Designing a nanobody against a peptidase M4 family protein

The target was a peptidase M4 C-terminal domain-containing protein from Paramoeba aestuarina, possibly just one domain of it, and the binder was a nanobody.

Target sequence: MRGTADNGGVHENSGIANLAYVLTVQGGVQPQLKSDEYVIPVGVTMSQQIYYLGFTHYLGHTSDFVDARVATVQAANTLYPDNYQVVDSTGNAWTAVGVVENN

Starting nanobody: QVQLQESGGGLVQAGGSLRLSCAASGSIGTKYYMTWYRQAPGKQREWVATMKSSGGINYASSVEGRFTLSRDNAKNTVYLQMNSLKPEDTAVYYCNLVDARGNYWGQGTQVTVSS

A model of the two together, with the target as the first chain:
């Protein structure tokens, strides 16, 4: 959804972040992608801490979803640097919902 | 991809100073965080200090006032100036970079602070 803007884009952007969060918490695959990537669940306790830190500490006022991905992965690293699975799952959830670095 | 190379570790007496460097090379995104972590023997890796690509810097409370993070934008290199070192600062120090494509780690550099 990067580079597209309108009132529908704002709602889709909120839904995309919510889906990434849900996948971080519960795990699973994104059903519309042909990816074999399974998001290994992080669980609610760590996911809440990661998203709270990422969104409140690392994101700015004009952030996009790529910013949100980088911020939440950074937050996971900050909080749980030796738990590679938690950090990987945080990033993989964004991949599963289509938020990746282009080009 | 991104490669990180730490340098500047060594042995120093308590109260001394040391400067670590982390040179980043490869295709780095415009939105990134560069971070120092450290790991003492038998302990979990802990966050030390982070610099956001836009310039913001944050420190762990255990090092604030003693350590200073800076960056040479022309060289994509961050520096950790460590002053007033204590034996509890002894650890392997790891450089880390997070951007939209990945989470990259250096090999680490040993810092040993003798009493």
């Amino acid at each position: 959804m990067r580079g597209t803007a309108d009132n529908g884009g704002v709602h889709e952007n909120s839904g995309i972040a919510n889906l990434a969060y849900v996948l971080t918490v519960q795990g699973g695959v994104q059903p519309q992608l042909k990816s074999d990537e399974y998001v290994i669940p992080v669980g609610v306790t760590m996911s809440q801490q990661i998203y709270y830190l990422g969104f409140t500490h690392y994101l700015g006022h004009t952030s996009d979803f790529v910013d949100a991905r980088v911020a939440t992965v950074q937050a996971a690293n900050t909080l749980y640097p030796d738990n590679y699975q938690v950090v990987d799952s945080t990033g993989n959830a964004w991949t599963a919902v289509g938020v990746v670095e282009n080009n | 991809q991104v490669q990180l190379q730490e340098s500047g570790g060594g042995l120093v007496q308590a109260g001394g100073s040391l400067r670590l460097s982390c040179a980043a090379s490869g295709s780095i995104g415009t939105k990134y965080y560069m971070t120092w972590y450290r790991q003492a023997p038998g302990k979990q890796r802990e966050w030390v200090a982070t610099m956001k690509s836009s310039g913001g810097i944050n420190y762990a409370s255990s090092v604030e006032g003693r350590f200073t993070l800076s960056r040479d934008n022309a060289k994509n290199t961050v520096y950790l100036q460590m002053n007033s070192l204590k034996p509890e600062d002894t650890a392997v120090y790891y450089c880390n970079l997070v951007d939209a494509r990945g989470n990259y780690w250096g090999q680490g550099t040993q810092v040993t602070v003798s009493s």

The site was a largely helical surface, including Val70, Gln74 and Asn77, bordered by loops carrying Tyr58, Pro81 and Glu101. Numbering runs sequentially along each chain, not by an antibody scheme. All structures and outcomes here were computed, and none was confirmed by experiment. Each candidate was made from the incumbent, the best design so far, and compared with it.

The first candidate, N96D in CDR3, was predicted to weaken binding greatly. The binder's Asn96 had hydrogen-bonded to target Asn77, whereas the variant could not be placed reliably. Aspartate cannot donate a hydrogen bond and carries a charge, either of which may have been costly here.

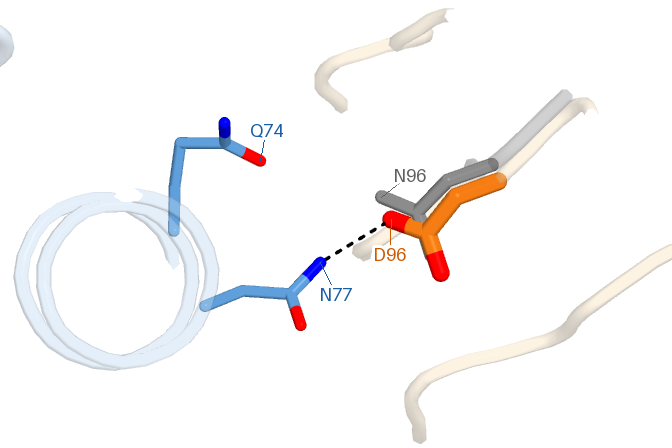
N96D beside target Gln74 and Asn77, with the old side chain gray, the new one orange and target residues blue. Here and below, any dashes link polar atoms that lie close in one sampled model; only those that persist from model to model count as bonds in the text.

K31F in CDR1 with N58Y in CDR2 was predicted to bind far worse. The binder's Lys31 had formed salt bridges with target Asp64 and Asp67, and its Asn58 had rested against target His57. No dependable pose emerged. Phenylalanine cannot pair with acids, but the blame could not be divided between the substitutions.

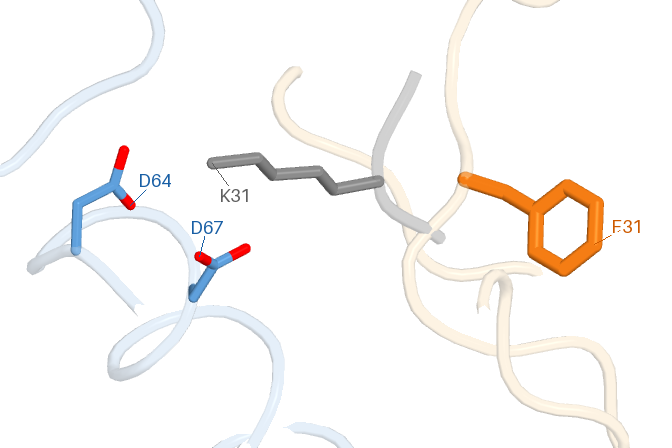
K31F, laid onto the earlier pose, with target Asp64 and Asp67.

For Y33R in CDR1, the predicted effect was strongly negative. The binder's Tyr33 had hydrogen-bonded to the backbone of target Tyr58 and nestled against that residue, Val70, Ala71 and Gln74. The variant's placement was uncertain, but a long, charged side chain probably suited this mostly nonpolar patch poorly.

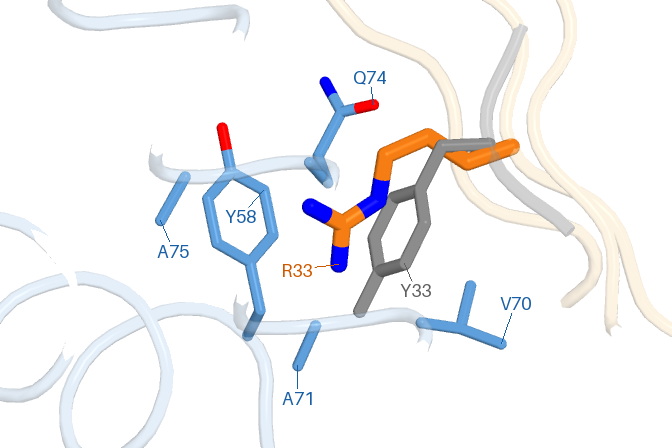
Y33R, laid onto the earlier pose, with target Tyr58, Val70, Ala71, Gln74 and Ala75.

A100V in CDR3 was predicted to impair binding. The binder's Ala100 had touched target Glu101 and made a backbone hydrogen bond to target Arg69. Valine gave no trustworthy pose, perhaps because its branched side chain needed more room.

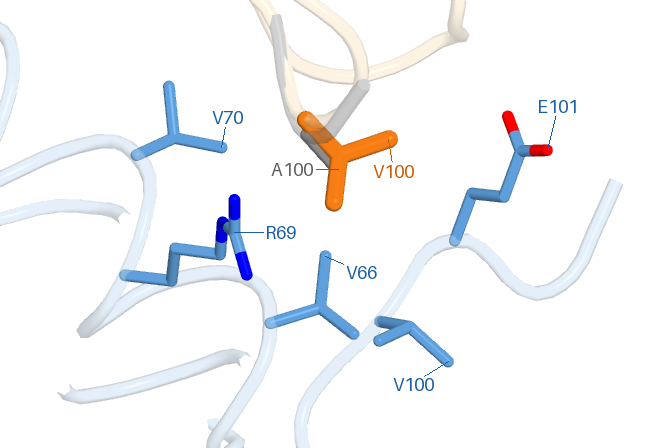
A100V with target Val66, Arg69, Val70, Val100 and Glu101.

A100R was predicted to diminish binding sharply. Arginine might in principle have paired with target Glu101, which the alanine touched, but no convincing complex was found. Bulk was again a plausible cause.

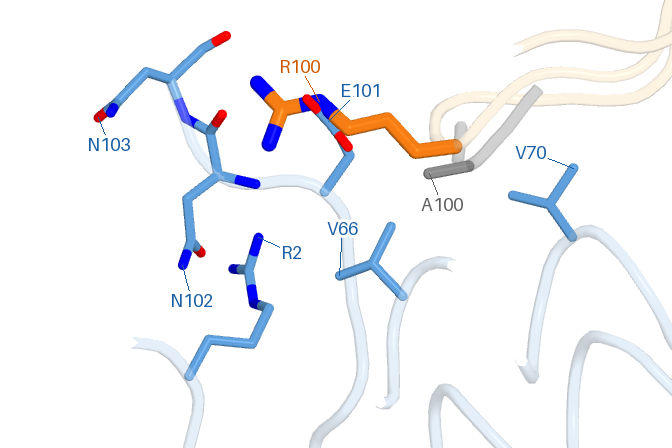
A100R, laid onto the earlier pose, with target Arg2, Val66, Val70, Glu101, Asn102 and Asn103.

Combining Y33R with A100W was predicted to bind much worse. This disturbed both the ring contact around target Val70 and the close approach to target Arg69, and left the pose unresolved. Since Y33R was damaging alone, little could be learned about tryptophan.

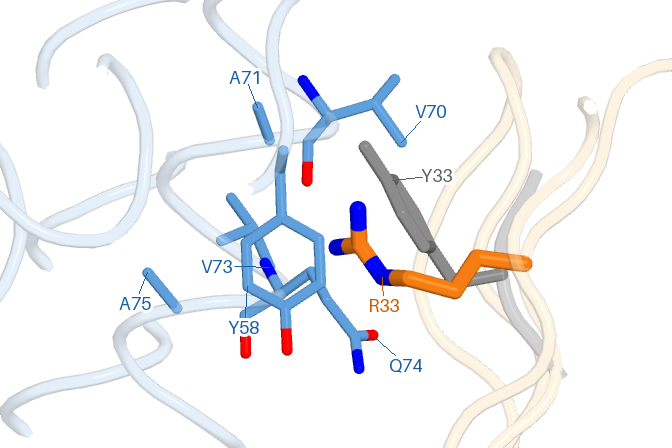
Y33R from the double substitution, laid onto the earlier pose, with target Tyr58, Val70, Ala71, Val73, Gln74 and Ala75.

Y33D with T50V in CDR2 was predicted to weaken binding severely. The binder lost its tyrosine ring and the Thr50 hydroxyl that had bonded to target Gln74, and it could not be positioned with confidence. Either change might have been responsible.

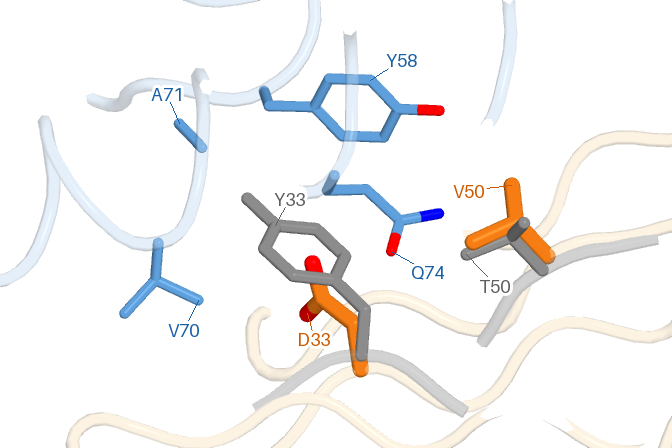
Y33D and T50V, laid onto the earlier pose, with target Tyr58, Val70, Ala71 and Gln74.

Y33H was predicted to improve binding. Histidine kept contact with target Tyr58, Val70 and Ala71, though in this model it lacked tyrosine's backbone hydrogen bond and Gln74 contact. Elsewhere, the binder's Thr30 settled against target Glu101, and its Arg45 bonded to the backbone of target Pro81. Binder Tyr37 exchanged bonds to the backbones of target Asn77 and Thr78 for one to the Thr78 side chain, and left Pro81. A smaller ring may have let the whole nanobody seat differently. This candidate became the incumbent.

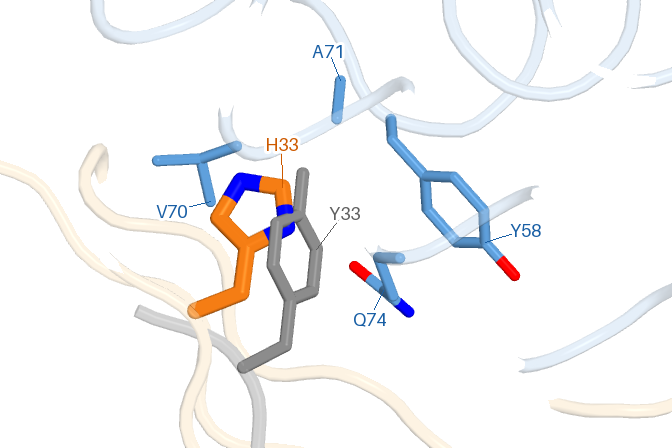
Y33H with target Tyr58, Val70, Ala71 and Gln74.

T30S in CDR1 with I57K in CDR2 was predicted to strengthen binding. Serine retained threonine's backbone and side-chain hydrogen bonds to target Glu101, with less nonpolar contact. Binder position 57 had no lasting target contact before or after, while binder Lys52 regained a bond to the backbone of target Tyr58. Neither substitution could be credited alone, and both were carried forward.

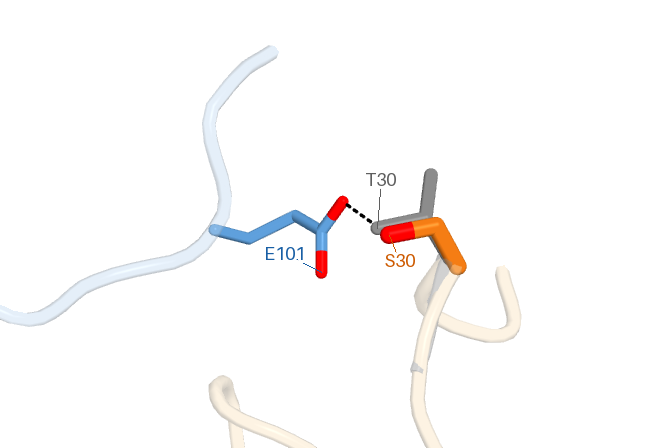
T30S with target Glu101.

The predicted effect of K31H with T50I was heavily negative. The binder's Lys31 had paired with target Asp64 and Asp67 and touched Val66, while its Thr50 had bonded to target Gln74. The variant had no reliable pose. Histidine, shorter and mostly uncharged, probably replaced lysine poorly, although isoleucine may have contributed.

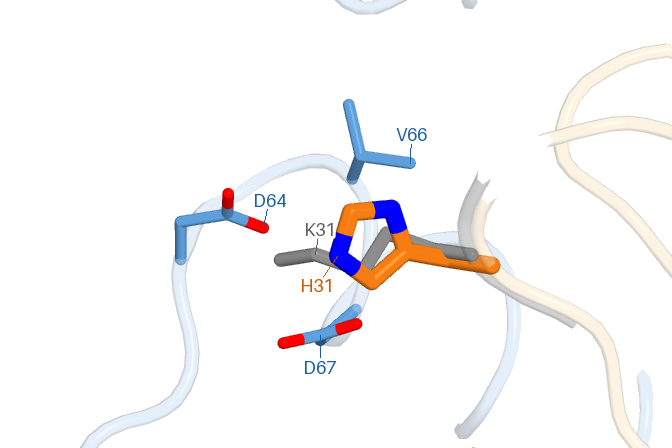
K31H with target Asp64, Val66 and Asp67.

S30D was predicted to impair binding markedly. The backbone bond to target Glu101 survived, but the side-chain bond gave way to two negative charges close together. Repulsion likely outweighed a new contact between binder Lys31 and target Asp64.

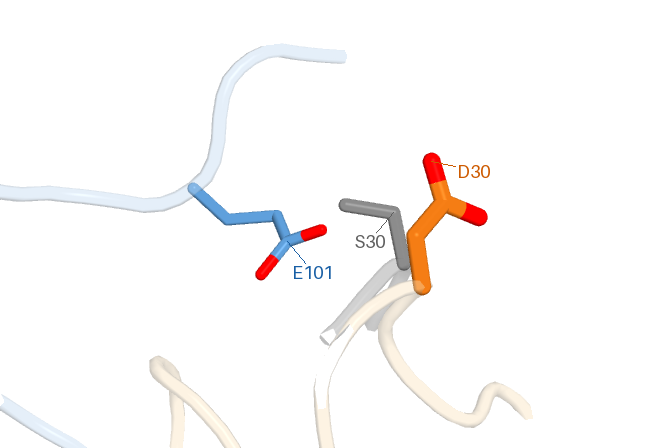
S30D with target Glu101.

A100V, now made on the updated incumbent, was predicted to bind far worse. Valine kept alanine's backbone bond to target Arg69 and its contacts with target Val100 and Glu101, and also pressed against Val66 and Arg69. The extra contact may have represented crowding rather than a better fit.

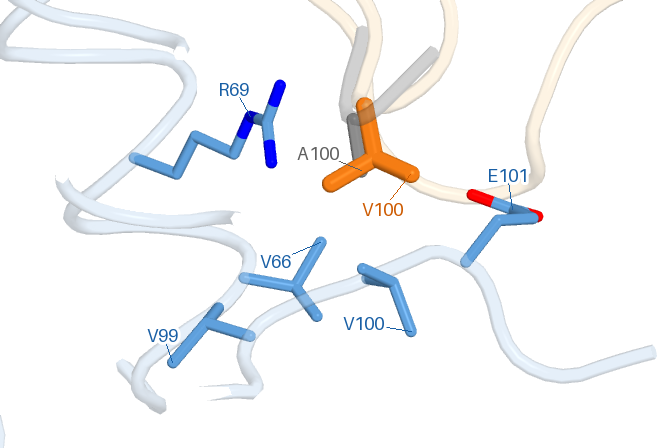
A100V with target Val66, Arg69, Val99, Val100 and Glu101.

S30Y was predicted to diminish binding. Tyrosine lay against target Glu101 and kept the backbone bond, but lost serine's side-chain bond, its own hydroxyl presumably reaching too far. Binder Lys52 also lost its bond to target Tyr58, while binder Lys31 drew closer to target Asp64.

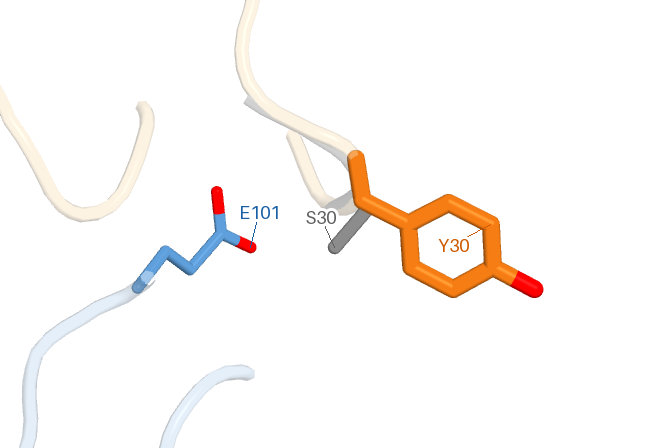
S30Y with target Glu101.

K52I in CDR2 was predicted to boost binding. Isoleucine gave up lysine's bond to the backbone of target Tyr58 but stayed against that residue, and binder Thr50 moved from target Gln74 to join it. At Gln74, hydrogen bonds from binder His33 and Thr50 disappeared, while binder Tyr37 gained one and Thr35 made closer contact. A nonpolar cluster around the target's tyrosine was a plausible source of the gain. This candidate took over as incumbent.

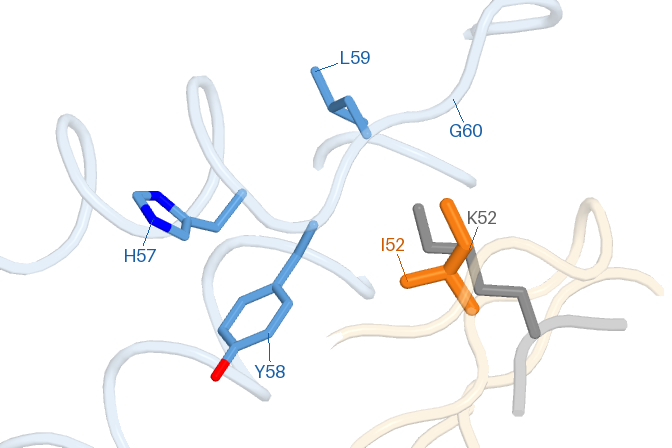
K52I with target His57, Tyr58, Leu59 and Gly60.

N58G was predicted to weaken binding substantially. The binder's Asn58 had hydrogen-bonded to the backbone of target His57, and glycine made no persistent contact. Losing that bond, perhaps along with some local rigidity, could account for the result.

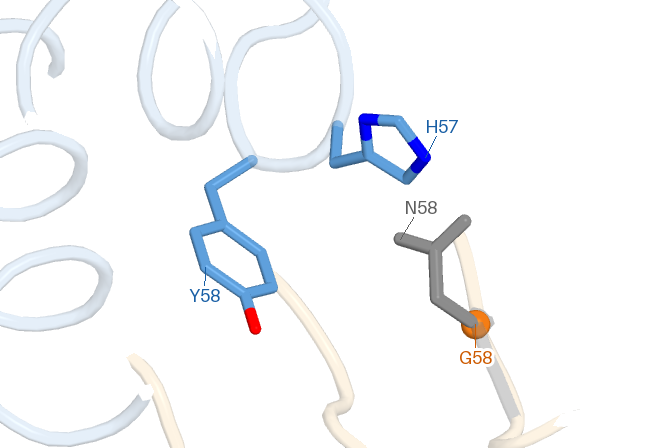
N58G with target His57 and Tyr58.

For D99S in CDR3, the predicted effect was large and negative. Aspartate had only grazed target Val70, and serine grazed Val70 and Glu101. Binder Lys31 and Ala100 even gained contact with target Asp64 and Val100, respectively. The contacts did not explain this outcome, though aspartate may have helped shape the loop.

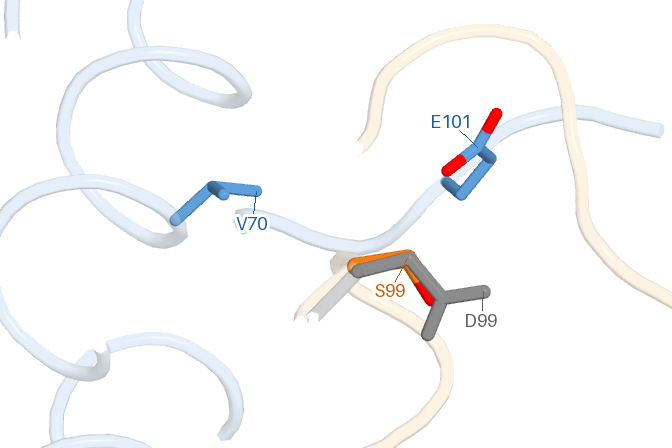
D99S with target Val70 and Glu101.

The best design overall carried T30S, Y33H, K52I and I57K. It was predicted to bind far better than the starting nanobody, with moderate confidence in the modelled interface. In its final model, His33 made the bond to the target Tyr58 backbone and the Gln74 contact originally made by tyrosine.

Final nanobody: QVQLQESGGGLVQAGGSLRLSCAASGSIGSKYHMTWYRQAPGKQREWVATMISSGGKNYASSVEGRFTLSRDNAKNTVYLQMNSLKPEDTAVYYCNLVDARGNYWGQGTQVTVSS

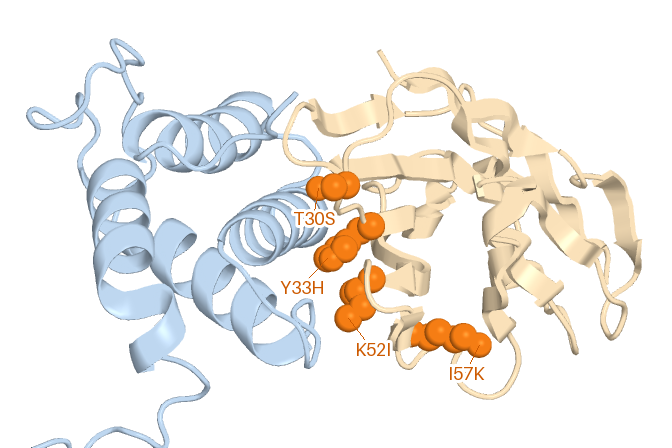
The final complex, with the target pale blue, the binder pale orange and side chains that differ from the start as orange spheres.

Against this target, the predictions favored a compact ring at binder position 33, over target Tyr58, Val70 and Ala71, and a nonpolar side chain at 52, beside that same tyrosine. They favored a small hydroxyl side chain at 30 for target Glu101, asparagine at 58 for the target His57 backbone, and asparagine at 96 for target Asn77. Alanine was preferred at 100, and aspartate at 99 despite its scant contact. Lys31, facing target Asp64 and Asp67, and Thr50 appeared worth keeping, although they were changed only in pairs of substitutions. The binder's framework residues Tyr37, Gln44, Arg45 and Trp47 extended the interface toward target Thr78, Pro81 and Asp82, but were never varied. The predictions argued against negative charge at 30 or 96, a charged side chain at 33, extra bulk at 30 or 100, and trimming away the side chain at 58.